An antibody Fv against a lipocalin-like protein from Phaeodactylibacter

A tryptophan lies on a strand of our target, with a leucine and an arginine nearby and an acidic loop and a short helix completing the site. The target is a lipocalin-like domain-containing protein from Phaeodactylibacter, and the binder is an antibody Fv. All the structures and binding outcomes here are computed, and none is measured.

The target sequence: MTIGFDCKATAANISLLLLFVFASACEDSNSAASSMSGTDTVSEFLLHSNGLAITLLTDDAEDETYYFDSYTFNFSDSGTVSAANADRTVEGTYAVFRDDGRVELRMSFPNTANFAELNDDWYFISIDQGIIKFDDEGDRLWLERL

The starting design: VH: EVQLVESGGGLVQPGGSLRLSCAASGFTISKYRISWVRQAPGKGLEWVSVIDKDGDTNYADSVKGRFTISRHNSKNTLYLQMNSLRAEDTAVYYCARTFSSNGVWGQGTTVTVSS VL: DIVMTQSPSFLSASVGDRVTITCRASQGIKRRLAWYQQKPGKAPKLLIYAAVELQSGVPSRFSGSGSGTEFTLTISSLQPEDFATYYCQQLRPSSPYTFGQGTKLEIK

Folding the sequences together gives this model.
């Protein structure tokens, strides 16, 4: 236990298409914090088995989070995302990619129940304790692991 | 510059009526939820009413049935019609974009309800 | 209705002190909470949105934390311009959108 492997960087246990991560408590902490690990980090975060909730969404500073208050979002490794509550499920697609040196989340939902508000390219900003944060020209999108 | 400016406050007798205005500039008022919030002298903030983007309205129980929030989109202006005024309605009244990550408040207009 | 209980109601502190103000919601509100500062004769000013997001132009000595029912505003090193009254407000989707009772912060 107290071997020289105190850091446990088990990042992409499910990164099906691109296994980029060199896991285990590496001594030399050769973390894959490169540009490529940025897209893998975002994708792995989104693939959370318990789903995610939107905890902040703004459009030109207006808080629109309440449109999605009851929904749980589930991202799949096949590029689909579903949003479900007690009454309905809305299916969409997503992609995580790099453009102009930035990692982006693109979502595409049908235009129903305000889901068009999510249809954008969202720039990855950070992950903070179960929250992944995105920005698009000052508009906020926060997804929080459940 | 994003601004909200209230007007229409004044002295009114109990049972009287008053209409407050809130002029918005630098943004389209109908794209935001806008609240009226009041503050009685020496007291805390009290949410009064909201109008949402679809024109739906909600009110605090203390003013329900007496106050009406509305907006005129072409004038970019919010209104609060206050009827059956009571002494406890005496306050500074603010309009505010409180559901906004860059929150905007007006400077307030004073309503005094006194015999 | 969601009752917001803010404490303390009154706080006396010195320049340079670390100050903590708490806000408790009677029901879970996730992160739907804002903190405001109000100086005498002035309109409230938004400090923190969504419980934790510091507003542009607000000094970094201000921070917010909490989720669910318990929320904290912290001023890490009090400055002369920070003496004011502070309010929390819950912003759940359903009205009413209630405020805490306020915390008046005075110079010791």
């Amino acid at each position: 236990m107290t071997i020289g492997f105190d850091c446990k960087a088990t990042a992409a246990n499910i990164s099906l298409l691109l296994l980029f991560v060199f896991a285990s408590a590496c001594e030399d902490s050769n973390s894959a914090a490169s540009s490529m690990s940025g897209t893998d980090t975002v994708s792995e975060f989104l693939l959370h088995s318990n789903g995610l909730a939107i905890t902040l969404l703004t459009d030109d500073a207006e808080d629109e989070t309440y449109y999605f208050d009851s929904y749980t979002f589930n991202f799949s490794d096949s590029g689909t995302v579903s949003a479900a509550n007690a009454d309905r499920t809305v299916e969409g697609t997503y992609a995580v990619f790099r453009d102009d040196g930035r990692v982006e989340l693109r979502m595409s939902f049908p235009n129903t129940a305000n889901f068009a508000e999510l249809n954008d390219d969202w720039y990855f900003i950070s992950i903070d304790q179960g929250i992944i944060k995105f920005d698009d020209e000052g508009d906020r999108l926060w997804l929080e692991r459940l | 510059e994003v601004q909200l400016v209230e007007s229409g406050g004044g002295l009114v007798q109990p049972g009287g009526s008053l209409r407050l205005s809130c002029a918005a500039s630098g943004f389209t008022i109908s794209k935001y939820r806008i609240s009226w919030v009041r503050q009685a002298p020496g007291k805390g903030l009290e949410w009064v009413s909201v109008i949402d983007k679809d024109g739906d309205t909600n009110y605090a129980d203390s003013v329900k049935g007496r106050f009406t929030i509305s907006r005129h989109n072409s004038k970019n202006t919010l209104y609060l019609q206050m009827n059956s005024l009571r002494a406890e309605d005496t306050a500074v009244y603010y309009c505010a974009r409180t559901f906004s990550s860059n929150g905007v408040w007006g400077q307030g207009t004073t309503v005094t309800v006194s015999s | 209705d969601i009752v917001m209980t803010q404490s303390p109601s009154f706080l006396s502190a010195s320049v340079g002190d670390r100050v903590t103000i708490t806000c408790r919601a009677s029901q879970g509100i996730k992160r739907r909470l804002a903190w405001y500062q109000q100086k005498p004769g002035k309109a409230p000013k938004l400090l923190i949105y969504a419980a934790v997001e510091l507003q542009s132009g607000v000094p970094s000595r201000f921070s917010g934390s909490g989720s669910g029912t318990e929320f904290t505003l912290t001023i890490s090193s009090l400055q002369p311009e920070d003496f004011a009254t502070y309010y929390c407000q819950q912003l759940r989707p359903s009205s009413p959108y209630t405020f805490g009772q306020g915390t008046k912060l005075e110079i010791k």

Numbering runs sequentially along each chain. At the outset, the heavy chain mainly meets the target's acidic loop, Asp60 to Glu64, while the light chain reaches target Asp69 and the strand residues around Trp142. Each candidate is made from the best design so far, the incumbent, and compared with it.

We begin with heavy-chain Tyr32 to Leu, in CDR-H1, and predicted binding is much weaker. The tyrosine hydrogen-bonds to the backbone of target Asp60 and rests against Glu62. The leucine candidate cannot be placed reliably on the target. Leucine has neither the hydroxyl nor the flat ring, and either loss could matter.

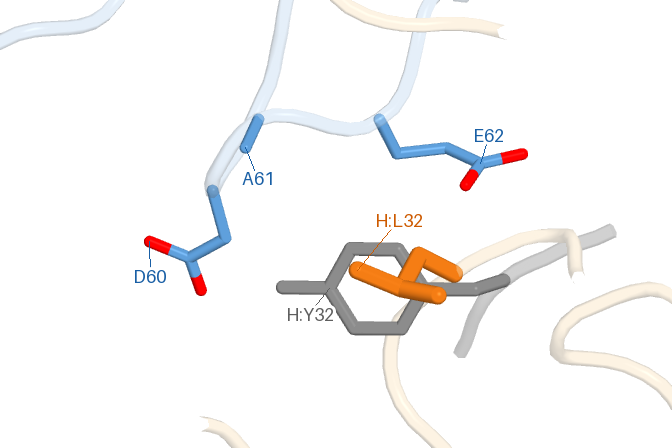
Heavy-chain Tyr32 to Leu, with the old side chain in gray, the new one in orange, and target Asp60, Ala61 and Glu62 in blue. Throughout, dashed lines are the polar contacts of just the one model drawn; the text follows the consensus of the predictions, so the two can differ.

Heavy-chain Asn102 to Asp, in CDR-H3, strengthens predicted binding. Both side chains lie against target Ala61, but nearby heavy-chain Ser100 now also presses on Ala61 and hydrogen-bonds to target Glu62. An added negative charge is not an obvious match for an acidic loop, so the benefit may come indirectly, from how CDR-H3 settles. This candidate becomes the incumbent.

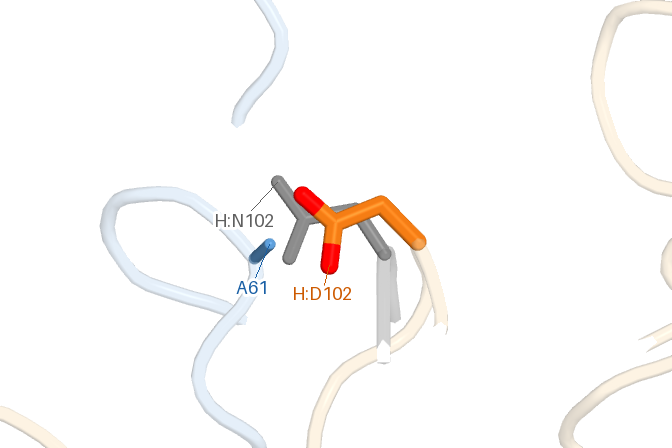
Heavy-chain Asn102 to Asp, beside target Ala61.

With light-chain Ala50 to Val, in CDR-L2, predicted binding is essentially unchanged. Alanine touches target Leu56 and Trp142, and so does valine. There seems to be room for the extra methyl groups, but they find no new partner. We keep alanine.

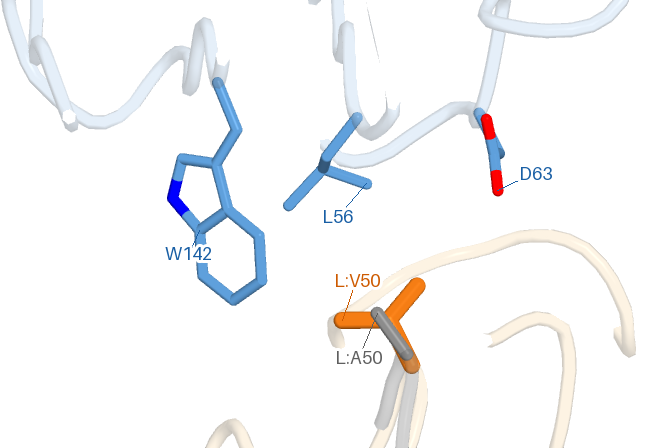
Light-chain Ala50 to Val, with target Leu56, Asp63 and Trp142.

Next is heavy-chain Ser100 to Gln, in CDR-H3, which makes predicted binding far weaker. This serine sits against target Ala61 and hydrogen-bonds to Glu62. With glutamine, no dependable arrangement of the complex emerges. A plausible reading is that the two loops approach too closely to accommodate a longer side chain, even a polar one.

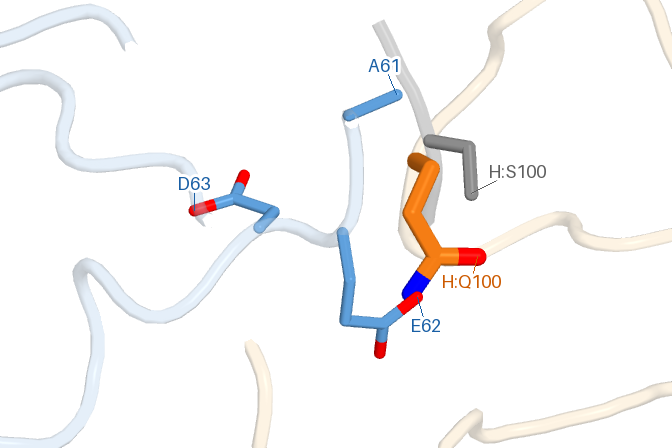
Heavy-chain Ser100 to Gln, laid onto the earlier design's pose, with target Ala61, Glu62 and Asp63.

At the base of CDR-H3, heavy-chain Arg97 to Tyr gives much weaker predicted binding. The arginine only grazes target Asp60 and Ala61, yet the candidate's placement becomes uncertain. Direct contacts do not explain this. The arginine may support the shape of its own loop, or offer useful positive charge near an acidic surface.

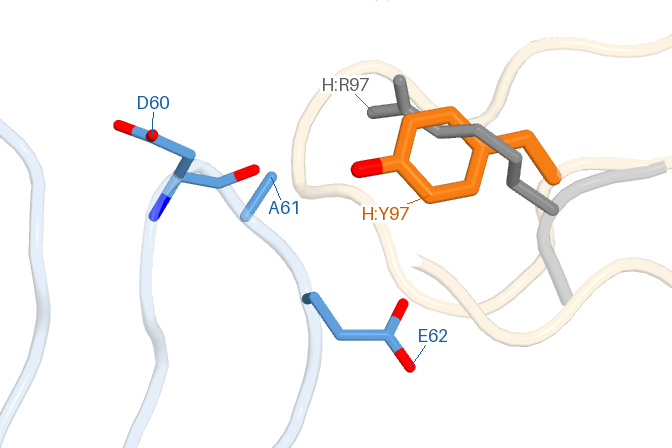
Heavy-chain Arg97 to Tyr, superimposed on the earlier design's pose, near target Asp60, Ala61 and Glu62.

Now take light-chain Tyr49 to Leu, a framework mutation: predicted binding is far weaker. Tyrosine lies against target Leu56 and Asp63 and hydrogen-bonds to that aspartate, whereas leucine merely brushes Leu56. New contacts from light-chain Arg31 to target Thr55 and from light-chain Pro93 to target Asp69 do not make up the difference. Hydrophobic character alone appears insufficient without the tyrosine's reach and polar tip.

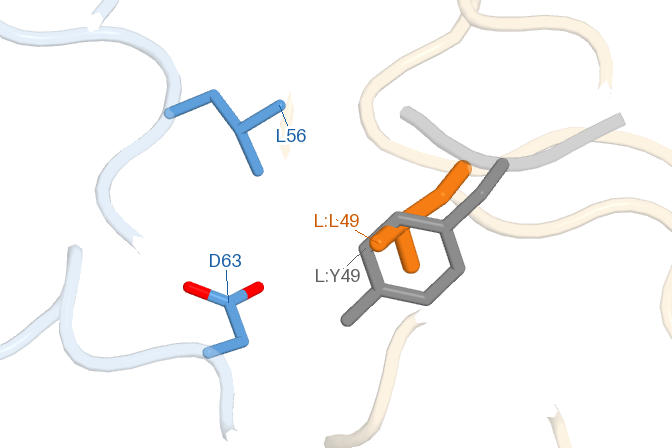
Light-chain Tyr49 to Leu, beside target Leu56 and Asp63.

For light-chain Arg32 to Tyr, in CDR-L1, predicted binding is stronger. The arginine forms a salt bridge with target Asp69. Tyrosine hydrogen-bonds to the same aspartate and lays its ring against both it and target Thr65, while light-chain Lys30 picks up a salt bridge to Asp69. The likely gain is that the interface adds packing while a neighbor preserves the charge pairing. We carry this mutation forward alongside heavy-chain Asp102.

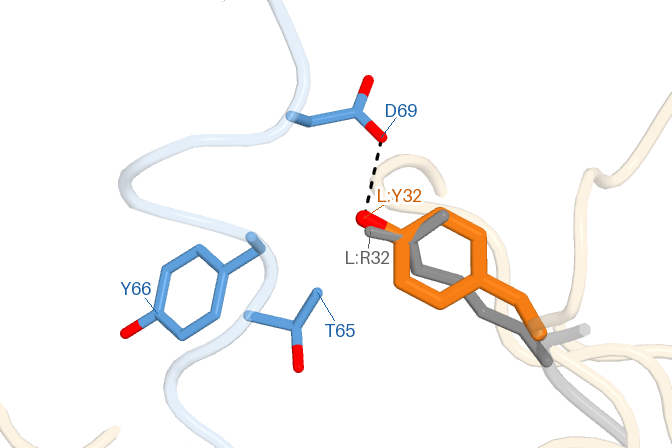
Light-chain Arg32 to Tyr, with target Thr65, Tyr66 and Asp69.

Heavy-chain Arg33 to Lys, in CDR-H1, weakens predicted binding sharply. The arginine holds target Glu62 through a salt bridge and a hydrogen bond from its own backbone. It also hydrogen-bonds to the backbone of target Asp63 and leans on Tyr66. Lysine keeps the charge but yields no trustworthy complex, which suggests that the broad, flat guanidinium group matters for reaching these partners together.

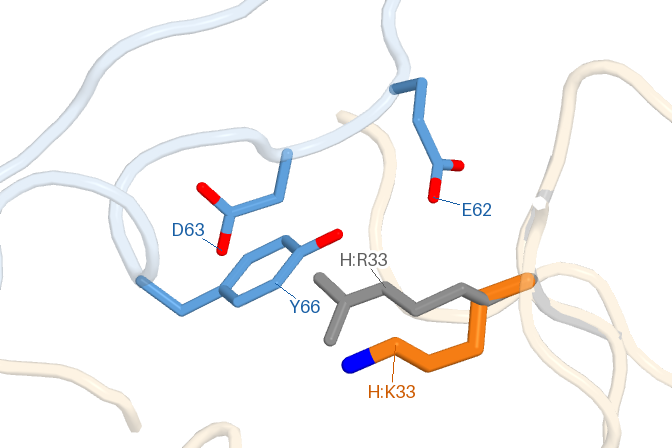
Heavy-chain Arg33 to Lys, laid onto the earlier design's pose, with target Glu62, Asp63 and Tyr66.

Back in the framework, light-chain Tyr49 to Arg leaves predicted binding much weaker. Arginine might in principle pair with target Asp63, but the tyrosine's contacts with that residue and Leu56 give way to a complex with no settled geometry. Taken with the leucine result, this points to a preference for the aromatic ring, its hydroxyl, or both.

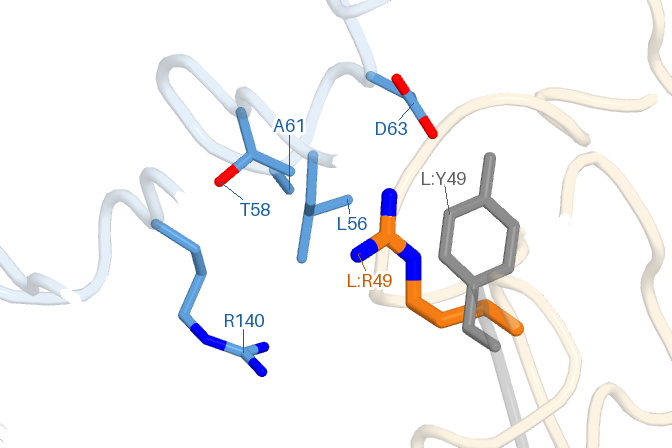
Light-chain Tyr49 to Arg, among target Leu56, Thr58, Ala61, Asp63 and Arg140.

Light-chain Val52 to Thr, in CDR-L2, produces stronger predicted binding. Valine rests on target Trp142, while the similarly shaped but more polar threonine hardly reaches it. Around them, light-chain Tyr49 gains a hydrogen bond to target Arg140, and light-chain Glu53 now lies against that arginine. In exchange, light-chain Tyr49 loses its packing with target Leu56 and its hydrogen bond to Asp63, and light-chain Arg31 loses a salt bridge to target Glu144. The shift toward target Arg140 may outweigh these losses, though the contacts alone cannot establish that. This is our new incumbent.

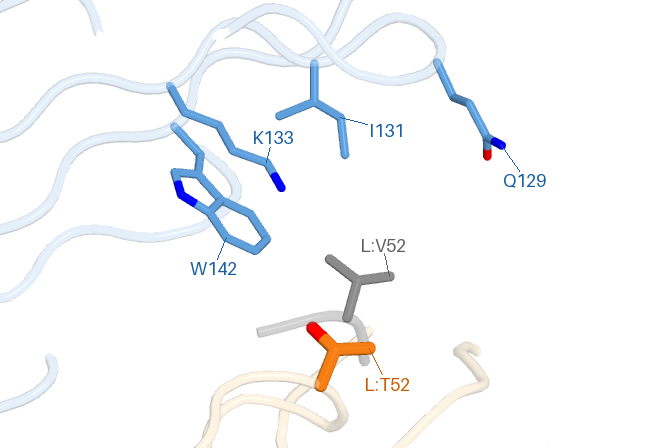
Light-chain Val52 to Thr, with target Gln129, Ile131, Lys133 and Trp142.

Changing light-chain Lys30 to Arg, in CDR-L1, leaves predicted binding about the same. Arginine retains the salt bridge to target Asp69, packs against that residue and hydrogen-bonds to its backbone. These additions bring no clear benefit, perhaps because the shared positive charge already does the useful work. Lysine stays.

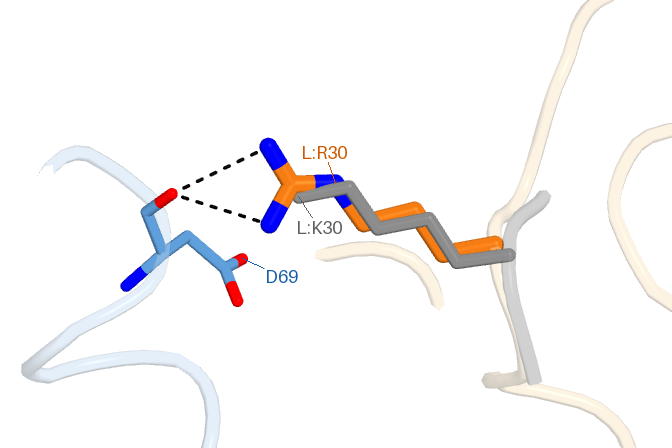
Light-chain Lys30 to Arg, beside target Asp69.

With light-chain Glu53 to Asp, in CDR-L2, predicted binding becomes far weaker. Glutamate forms a salt bridge with target Arg140 and lies along both it and Trp142. The aspartate candidate has no convincing placement. Its side chain is one methylene shorter, probably too short to make the charge pair and the packing together.

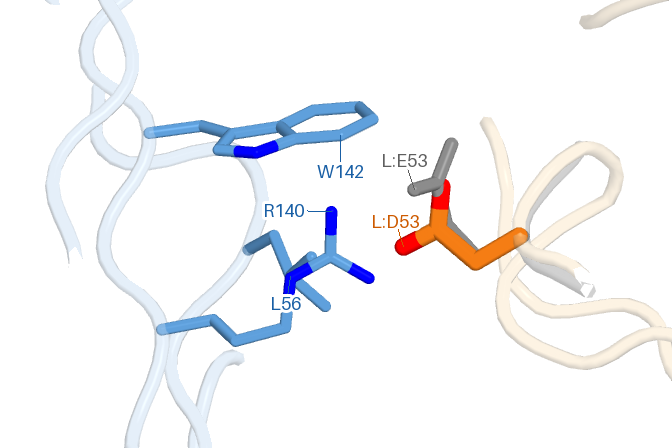
Light-chain Glu53 to Asp, superimposed on the earlier design's pose, with target Leu56, Arg140 and Trp142.

Heavy-chain Ser101 to Gly, in CDR-H3, greatly weakens predicted binding. The serine hydrogen-bonds to the backbone of target Ala61, in part through its own backbone. Glycine could offer the same main-chain bond, yet the complex is no longer well defined. Losing the hydroxyl, loosening the loop, or both may be responsible.

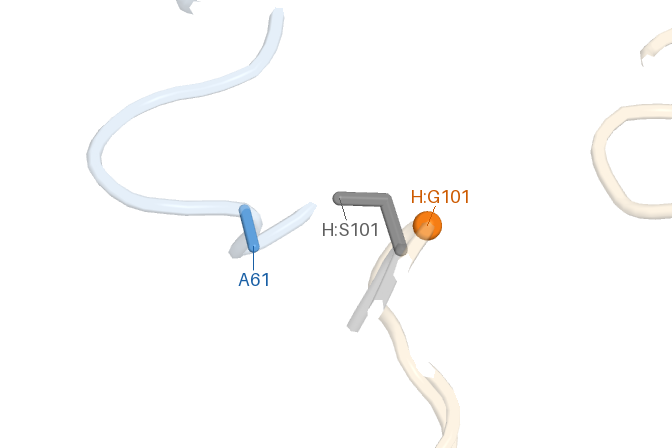
Heavy-chain Ser101 to Gly, next to target Ala61.

For heavy-chain Lys31 to Arg, in CDR-H1, predicted binding holds roughly level. Lysine only skims target Glu62, whereas arginine forms a salt bridge with target Asp60. A charge pair at the edge of an interface may scarcely repay the cost of shedding water and ordering a long side chain. The incumbent stands.

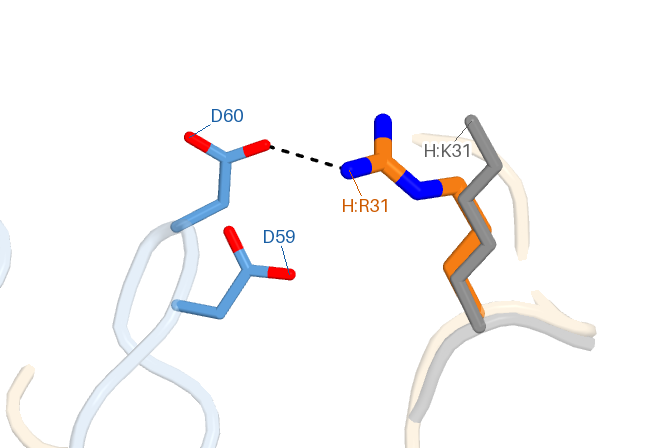
Heavy-chain Lys31 to Arg, with target Asp59 and Asp60.

The best design overall therefore combines heavy-chain Asn102 to Asp, light-chain Arg32 to Tyr and light-chain Val52 to Thr. Its predicted binding is much stronger than that of the starting design, and its interface is modelled with confidence.

Its sequence: VH: EVQLVESGGGLVQPGGSLRLSCAASGFTISKYRISWVRQAPGKGLEWVSVIDKDGDTNYADSVKGRFTISRHNSKNTLYLQMNSLRAEDTAVYYCARTFSSDGVWGQGTTVTVSS VL: DIVMTQSPSFLSASVGDRVTITCRASQGIKRYLAWYQQKPGKAPKLLIYAATELQSGVPSRFSGSGSGTEFTLTISSLQPEDFATYYCQQLRPSSPYTFGQGTKLEIK

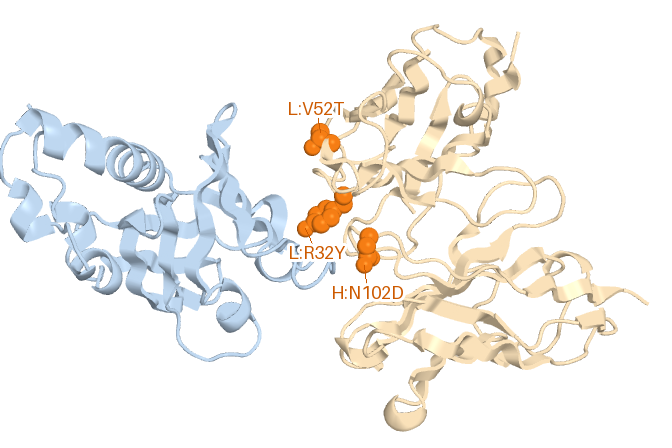
The whole final complex, with the target in pale blue, the binder in pale orange and the side chains that differ from the start as orange spheres.

So what does this target want from a binder? Along its acidic loop, the predictions favor a close fit rich in hydrogen bonds to the target's backbone. Heavy-chain Tyr32 supplies a ring and hydroxyl, heavy-chain Arg33 a guanidinium for target Glu62, and heavy-chain Ser100 and Ser101 small polar side chains beside target Ala61. Nearby, aspartate is preferred to asparagine at heavy-chain position 102, and arginine to tyrosine at heavy-chain position 97.

At target Asp69, the predictions favor light-chain Tyr32 together with a positive side chain, lysine or arginine, at light-chain position 30. Around target Arg140 and Trp142, they favor the reach of light-chain Glu53, the polar aromatic light-chain Tyr49, and threonine over valine at light-chain position 52.

They argue against replacing heavy-chain Tyr32 or light-chain Tyr49 with leucine, or the latter with arginine, and against lengthening heavy-chain Ser100 or trimming heavy-chain Ser101 to glycine. They also warn against treating like charges as interchangeable. Lysine and arginine serve about equally at heavy-chain position 31 and light-chain position 30, but at heavy-chain Arg33 and light-chain Glu53, predicted binding appears to depend on the length and shape of the side chain that carries the charge.